A protein surface rich in glutamate and arginine is awkward to bind, because charged groups give up water reluctantly and need new partners when buried. The site considered here, on a bacterial YCII-related domain-containing protein, posed this problem along an exposed helix and the neighbouring loop and strands. The binder was an antibody Fv. All structures and outcomes below came from prediction, and none was measured.

Target sequence: MAYFAVRYSYSDDPRLDEIRPEHRAFLGRLAESGSLQASGPYVDVKPASALLIFRADSADEVRSLLEDDPFQQHGLVAGIDVTEWNPVIGIFADQR

Starting Fv: VH: EVQLVESGAEVKKPGSSVKVSCKASGGSFSRDALSWVRQAPGQGLEWMGRIVPLYDQIRYAQKFQGRVTITADESTSTAYMELSSLRSEDTAVYYCARFDGSIDASALFYWGQGTTVTVSS VL: QSALTQPASVSGSLGQSVTISCTGTSSDVIFVLLLSWYQQHPGKAPNLMIYDGKRASGVSNRFSGSKSGNTASLTISGLQAEDEADYYCSSFTIGAHRVFGGGTKLTVL

Structure prediction before any mutation:
């Protein structure tokens, strides 16, 4: 079980605003089940993107968890970069 | 088939603590979020917090932060909720409830039978 | 933070239909999309009836869920005496905390 940082890059597509409520609900389910630790958009970044912090056994598990995201289902995700992350200092370090 | 069996009824004095247990059977204990929900007489349902043993994740409702402690023992598939500094308004039925940890099932599906805690002087 | 608002009570006659509403605040629209409904008889634990508009296993097709804007609805058709109970809606906050509506007492006349 390790932490993973995800950079989630979105397509420049007006359907993002239409689908965002379903996307947020999807992430809320992952947060309630415990795998998603934090999620939020980067401020004033082009293209629009977000940081997600997961706990999982592998990067492939993280990618699998994200496959059902409404943004992916509607072709609105331009890229997913999953990198193992070691929280050495701060509140995530206390949770280990 | 998942079952949640809670400990028996408790009568407590103000200022004391109560610890309610919830034994799970028939499922994956570590993977599923287990919540505590209480209901005062004639009142609605109130979420207190949850534990997800797989992730060592514990979350508390802000109202109970500092008074509630939720723990789990994976060797016995048992979760515990301890509420301290009891007051008469803590008189309630305390439920444990489990929902499926999968992406498709995040609702509270299985409920314990409830533990009645009575706080009286 | 968000709240889920339900009417305190509704009533209907045997064989009729009733609808119970659950409304979130505008800042919490996402709650309606994954909203669940629970039935609770006196002295019993709640039972899941509807999750995201779908009936839970074993629930009669007399129960249905729908949504429009910030409001979800539980509709019970062909009312029977055993439908007399308390009904709660539930969803998530953006902090992933569970919230419940205040509950609706259904009286079958």
């Amino acid at each position: 079980m390790a932490y993973f940082a995800v950079r989630y890059s979105y397509s420049d597509d007006p359907r993002l605003d239409e689908i965002r409520p379903e996307h947020r609900a999807f992430l809320g389910r992952l947060a309630e089940s415990g795998s998603l630790q934090a999620s939020g958009p980067y401020v004033d970044v082009k293209p629009a993107s977000a940081l997600l912090i997961f706990r999982a056994d592998s990067a492939d598990e993280v990618r699998s968890l994200l496959e059902d995201d409404p943004f992916q289902q509607h072709g609105l995700v331009a890229g997913i970069d999953v990198t193992e992350w070691n929280p050495v200092i701060g509140i995530f370090a206390d949770q280990r | 088939e998942v079952q949640l069996v809670e400990s028996g009824a408790e009568v407590k004095k103000p200022g004391s603590s109560v610890k309610v247990s919830c034994k799970a059977s028939g499922g994956s204990f570590s993977r599923d979020a287990l919540s505590w929900v209480r209901q005062a007489p004639g009142q609605g349902l109130e979420w207190m917090g949850r534990i997800v043993p797989l992730y060592d994740q514990i979350r508390y409702a802000q109202k109970f932060q500092g008074r509630v402690t939720i723990t789990a023992d994976e060797s016995t598939s048992t979760a515990y909720m301890e509420l301290s500094s009891l007051r008469s308004e803590d008189t309630a039925v305390y439920y444990c409830a489990r929902f499926d940890g999968s992406i498709d099932a995040s609702a509270l599906f299985y409920w314990g039978q409830g533990t009645t805690v009575t706080v009286s002087s | 933070q968000s709240a889920l608002t339900q009417p305190a009570s509704v009533s209907g006659s045997l064989g009729q239909s009733v609808t119970i509403s659950c409304t979130g605040t505008s800042s919490d629209v996402i709650f309606v999309l994954l909203l669940s409904w629970y039935q609770q008889h006196p002295g019993k634990a709640p039972n899941l009836m509807i999750y995201d508009g779908k009936r839970a296993s074993g629930v009669s097709n007399r129960f249905s869920g729908s949504k429009s804007g910030n409001t979800a609805s539980l509709t019970i058709s062909g009312l029977q005496a055993e439908d007399e109970a308390d009904y709660y809606c539930s969803s998530f906050t953006i902090g992933a905390h569970r919230v419940f509506g205040g509950g609706t007492k259904l009286t079958v006349l």

Binder residues are marked heavy or light and numbered sequentially along each chain, not by an antibody scheme. The starting Fv served as the first running best.

Trial 1, heavy Q57H in CDR-H2, was predicted to diminish binding greatly. The glutamine had hydrogen-bonded to the backbone of target G34. The variant could not be placed reliably, so it is only an inference that the stiffer histidine fitted this spot poorly.

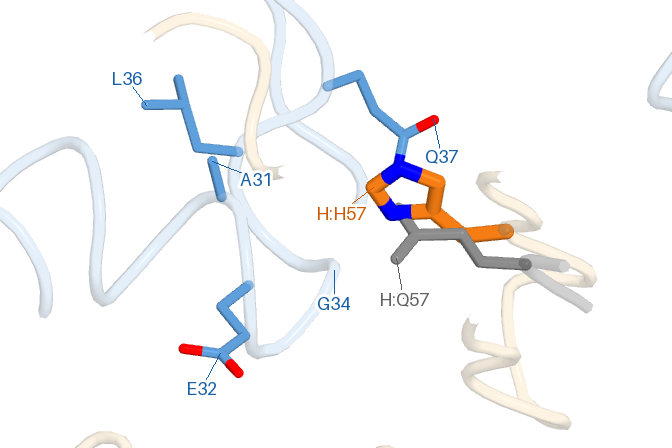
Heavy Q57H is shown near target G34 and Q37, with the old side chain gray, the new one orange and target residues blue. The close-ups each come from a single predicted structure, whose polar contacts are dashed; the text goes by what most predictions agree on, which may be fewer bonds.

With heavy Y55N in trial 2, the modelled interaction got weaker. This CDR-H2 tyrosine had lain against target M1, G34, S35 and R55, with a backbone hydrogen bond to the last. The smaller asparagine only grazed the target, and a new salt bridge from heavy R31 to target D57 apparently could not repay the lost packing.

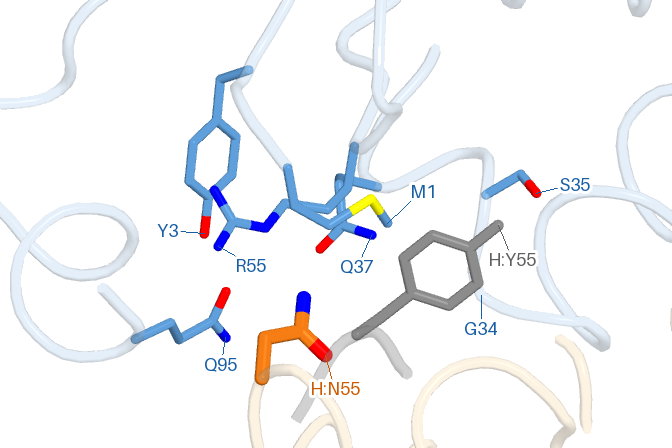
Heavy Y55N is shown with target M1, G34, S35 and R55.

Trial 3 paired light L34Q in CDR-L1 with light A96Q in CDR-L3, and predicted binding was weaker. The leucine had rested on target A25 and R29, and the alanine on target A31. Both glutamines made only glancing contact, suggesting that polar amides were poor replacements for nonpolar packing along the helix.

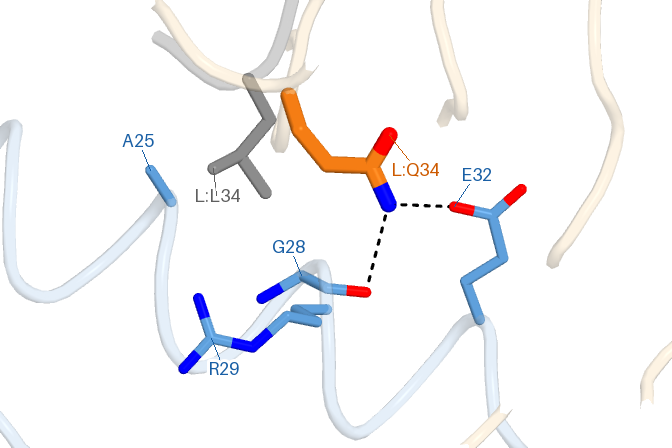
Light L34Q is shown near target A25 and R29, with the old binder laid onto the new pose.

In trial 4, heavy R50H, R59L and I103D made the modelled interaction much weaker. Heavy R50 in CDR-H2 had lain against target E32 and hydrogen-bonded to its backbone, whereas heavy R59 only brushed target Q37 and heavy I103 had no lasting contact. No dependable pose emerged, but losing heavy R50 was the likeliest cause.

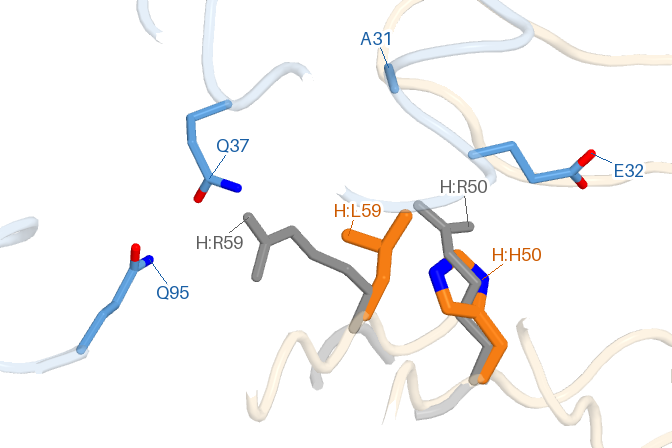
Heavy R50H and R59L are laid onto the earlier pose near target E32 and Q37.

Predicted binding was also far weaker in trial 5, with heavy R50Y and light F92H. The arginine and the CDR-L3 phenylalanine had both touched target E32. The variant's placement was uncertain, and either substitution could have disturbed that glutamate's surroundings.

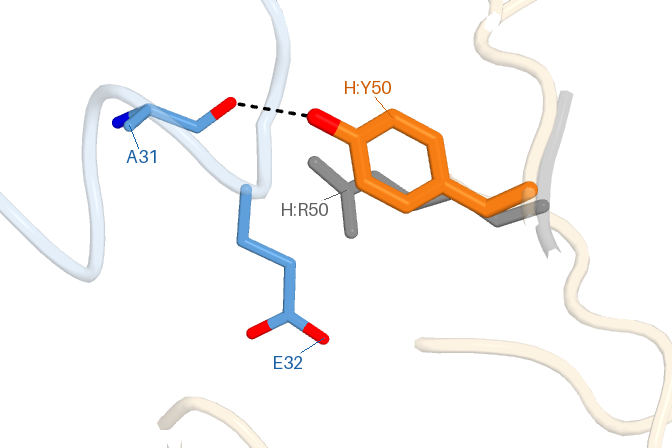
Heavy R50Y is shown beside target A31 and E32.

Trial 6, heavy G101L in CDR-H3, left predicted binding essentially unchanged. Leucine reached target S33 where glycine had made no steady contact, but the added packing brought no evident benefit and the substitution was not kept.

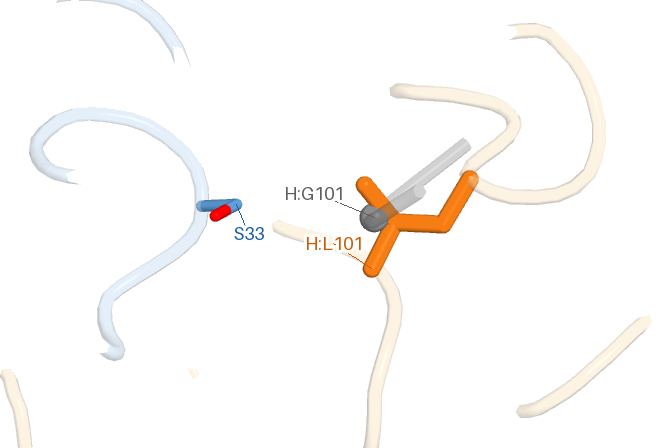
Heavy G101L is shown beside target S33.

Light Y51E and F92Y, in trial 7, were predicted to diminish binding sharply. Light Y51, a framework residue, had no stable contact, while light F92 had lain against target E32. A hydroxyl might have crowded that glutamate, or the new charge unsettled the framework, but there was no trustworthy pose to decide between them.

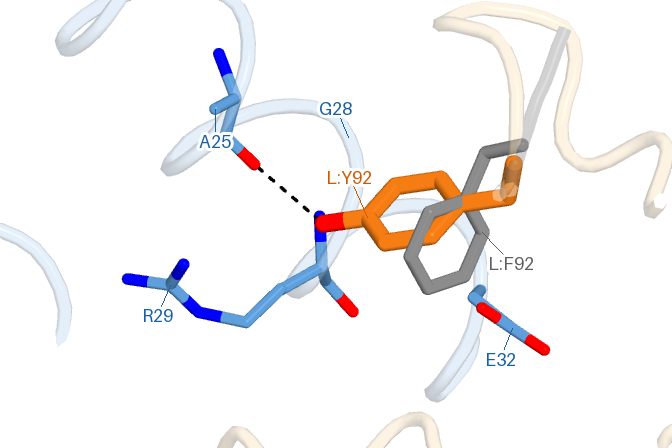
Light F92Y is shown with target G28, R29 and E32.

Trial 8 combined heavy V52I, F99L and S106G, and the modelled interaction got weaker. The original residues had touched target S33, E32 and R29, respectively. With all of them altered and the resulting pose uncertain, no single substitution could be blamed.

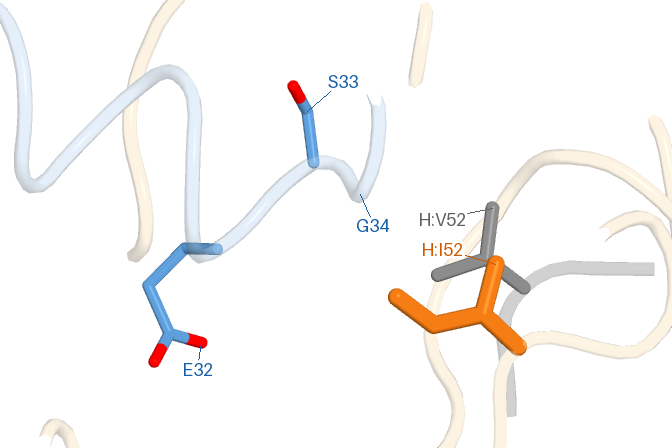
Heavy V52I is shown with target E32, S33 and G34.

For light Y51Q with light F92H, in trial 9, predicted binding was much weaker. The phenylalanine against target E32 again gave way to a more polar ring, and the complex could not be modelled with confidence. This hinted at a preference for a nonpolar side chain, although the framework substitution may have contributed.

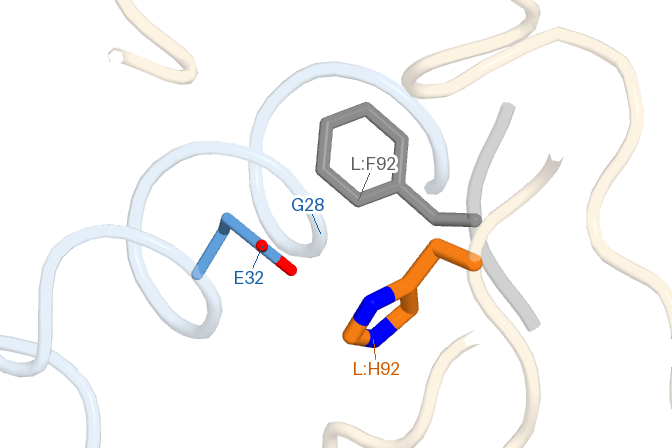
Light F92H is shown near target G28 and E32.

Trial 10 introduced heavy R50I and light R98K, which weakened the modelled interaction severely. Both arginines had engaged target E32, the light one through a salt bridge from CDR-L3. No reliable pose resulted, plausibly because isoleucine's side chain cannot donate hydrogen bonds and lysine has a shorter reach than arginine.

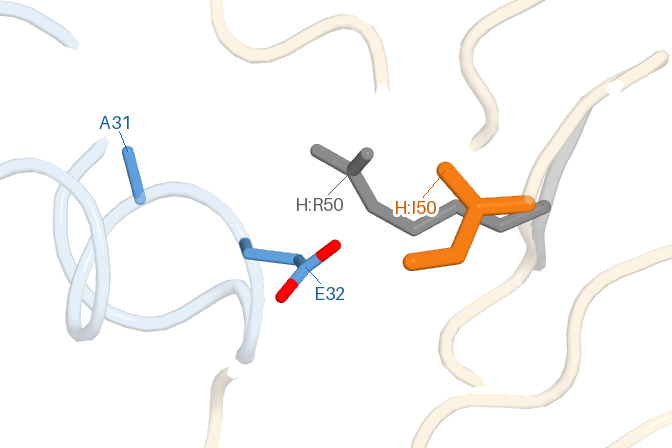
Heavy R50I is laid onto the earlier pose beside target A31 and E32.

Heavy Y55E, in trial 11, was predicted to diminish binding greatly. The ring that had covered target M1, G34, S35 and R55 was gone, and the variant found no convincing placement. Although glutamate might in principle pair with target R55, this result and the asparagine's suggested that broad aromatic packing mattered more.

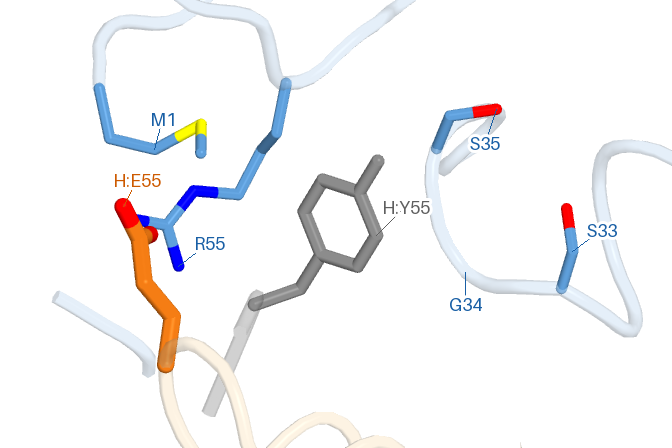
Heavy Y55E is laid onto the earlier pose near target M1, G34, S35 and R55.

In trial 12, heavy R50S alone made predicted binding far weaker. Serine was presumably too short to reach the backbone of target E32 as arginine had. The pose was unresolved, but this trial showed that replacing the arginine could by itself cause a large loss.

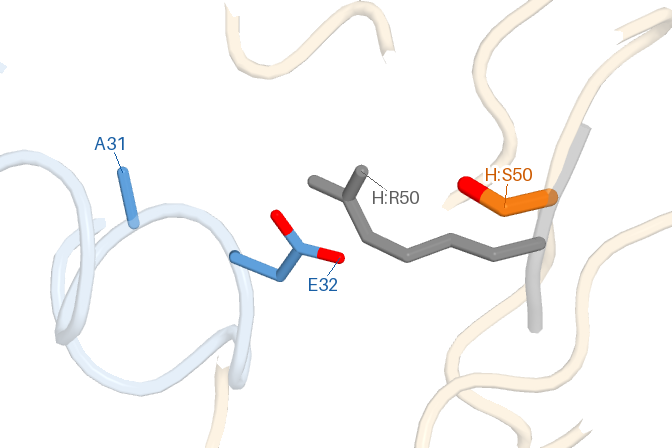
Heavy R50S is shown with target A31 and E32.

Trial 13, heavy Q57D with light Y51H, was predicted to boost binding and became the running best. Aspartate hydrogen-bonded to target Q37 in place of glutamine's bond to the target G34 backbone, while light H51, like the tyrosine, made no steady contact. Elsewhere, light F31 and F92 gained packing on the helix as heavy R50 and light I30 lost some. The new hydrogen bond was a plausible cause, but neither substitution was tested alone.

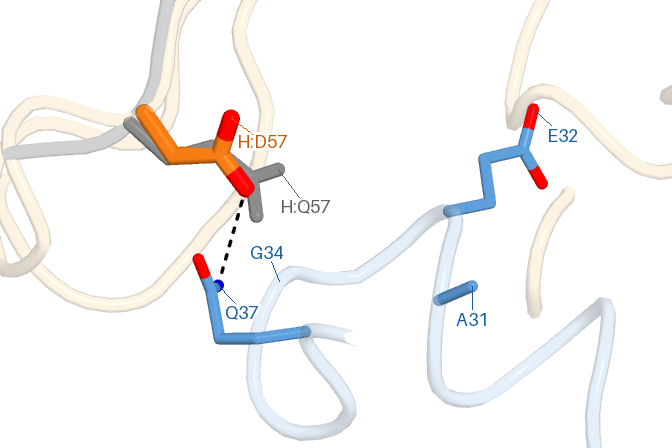
Heavy Q57D is shown with target G34 and Q37.

Trial 14 added heavy A33P, heavy G101V and light F92L; the modelled interaction got stronger, and all three were kept. In CDR-H1, proline packed against target S33 where alanine had only skimmed target E32, while the valine made no lasting contact. Leucine kept the phenylalanine's contact with target E32 but gave up target G28 and R29, and light D52 gained a salt bridge to that arginine. The smaller nonpolar side chain may have made room for this pairing, though the credit could not be divided.

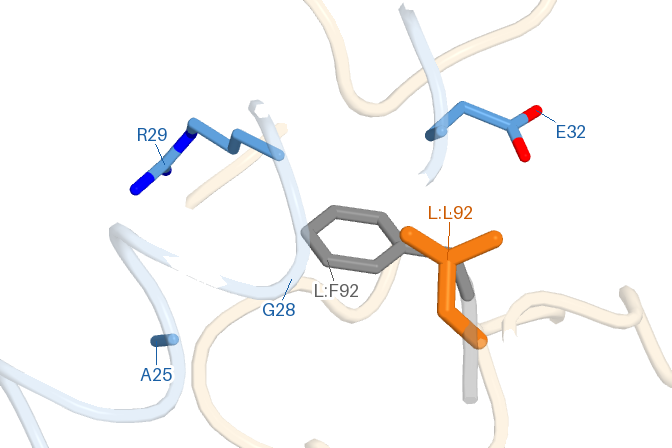
Light F92L is shown with target G28, R29 and E32.

With heavy F99T in trial 15, predicted binding was far stronger, giving a new running best. The CDR-H3 phenylalanine had pressed against target E32, which threonine scarcely reached. However, heavy P33 now met target E32, heavy V101 met target S33 and heavy S106 met target R29, although light L34 left target G28. Removing the bulky ring probably let the surrounding loops settle onto the helix.

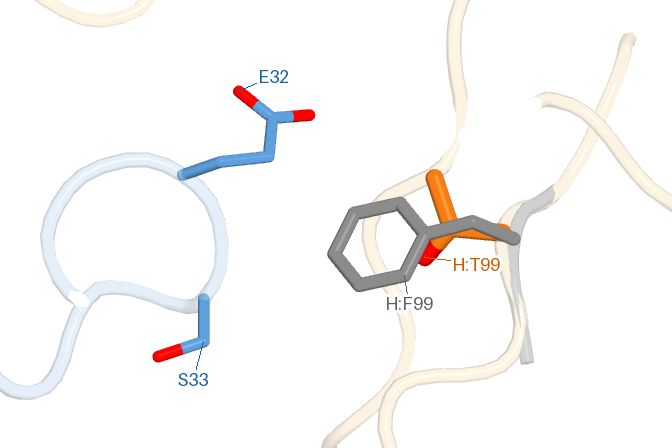
Heavy F99T is shown beside target E32 and S33.

Trial 16 combined heavy A105W with light L33T, and the modelled interaction got much weaker. Light L33 in CDR-L1 had covered target P21, E22 and A25 and made a backbone hydrogen bond to target R29, whereas threonine merely brushed target A25. Tryptophan kept alanine's contact with target R29 and added target L30, but its bulk may have displaced CDR-H3: heavy D104 lost its salt bridge to target R29, and heavy V101 and S106 lost their packing. New contacts from light F31 and A96 did not compensate.

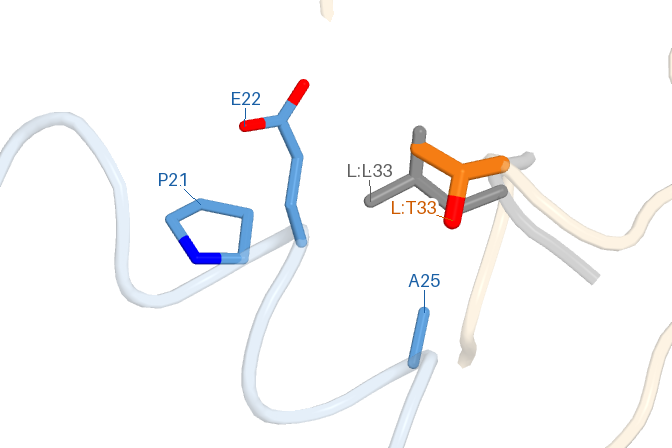
Light L33T is shown with target P21, E22 and A25.

Light L33Y and L34Q, in trial 17, were predicted to diminish binding. Tyrosine retained target P21 and E22 but lost target A25 and the backbone bond to target R29. Glutamine preserved leucine's contacts with target A25 and R29 and added a hydrogen bond to the arginine. That bond may not have repaid the lost contacts next door or the cost of burying an amide.

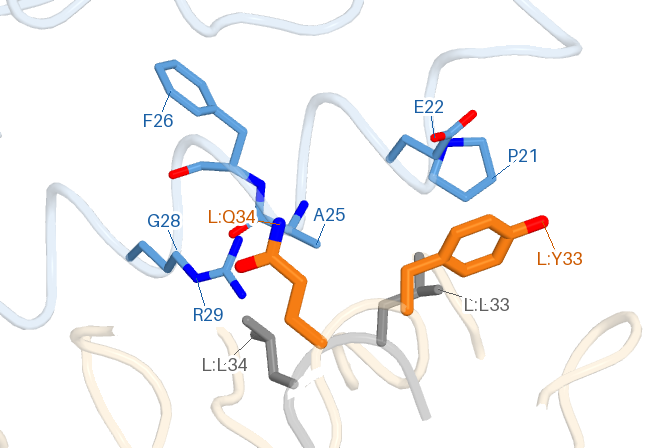
Light L33Y and L34Q are shown with target P21, E22, A25 and R29.

The best design overall was that of trial 15, carrying heavy A33P, Q57D, F99T and G101V with light Y51H and F92L. Its interface was modelled with confidence, and its predicted binding was far stronger than that of the starting Fv.

Final Fv: VH: EVQLVESGAEVKKPGSSVKVSCKASGGSFSRDPLSWVRQAPGQGLEWMGRIVPLYDDIRYAQKFQGRVTITADESTSTAYMELSSLRSEDTAVYYCARTDVSIDASALFYWGQGTTVTVSS VL: QSALTQPASVSGSLGQSVTISCTGTSSDVIFVLLLSWYQQHPGKAPNLMIHDGKRASGVSNRFSGSKSGNTASLTISGLQAEDEADYYCSSLTIGAHRVFGGGTKLTVL

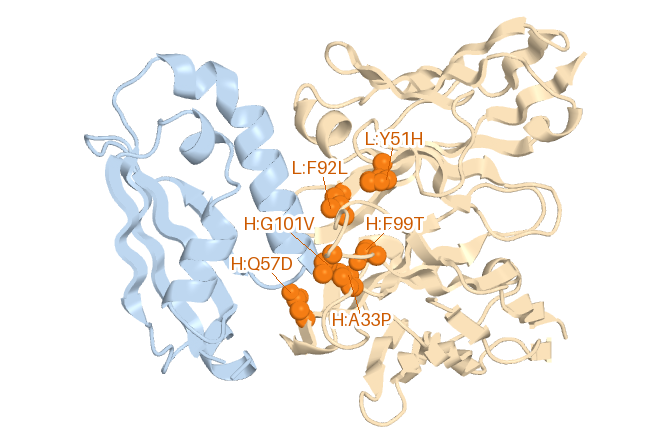
The final complex is shown with the target pale blue, the binder pale orange and side chains that differ from the start as orange spheres.

The predictions favored a binder that gave the helix's charges complementary partners. Heavy R50 formed a salt bridge with target E32 and hydrogen-bonded to the backbone of target A31 and E32, while heavy D104 and light D52 paired with target R29, and light D28 with target R24. Around these, the models preferred an aromatic ring at heavy 55 against target M1, G34, S35 and R55, and leucines at light 33 and 34 along the helix. Near target E32 they favored a small threonine over phenylalanine at heavy 99. Proline at heavy 33, leucine at light 92 and a hydrogen-bonding aspartate at heavy 57 were supported only in combination with other substitutions.

The predictions argued against replacing heavy R50 or Y55 and against histidine at heavy 57. Less directly, they disfavored polar side chains at light 33, 34 and 92, and a bulky ring at heavy 105, beside the salt bridges to target R29.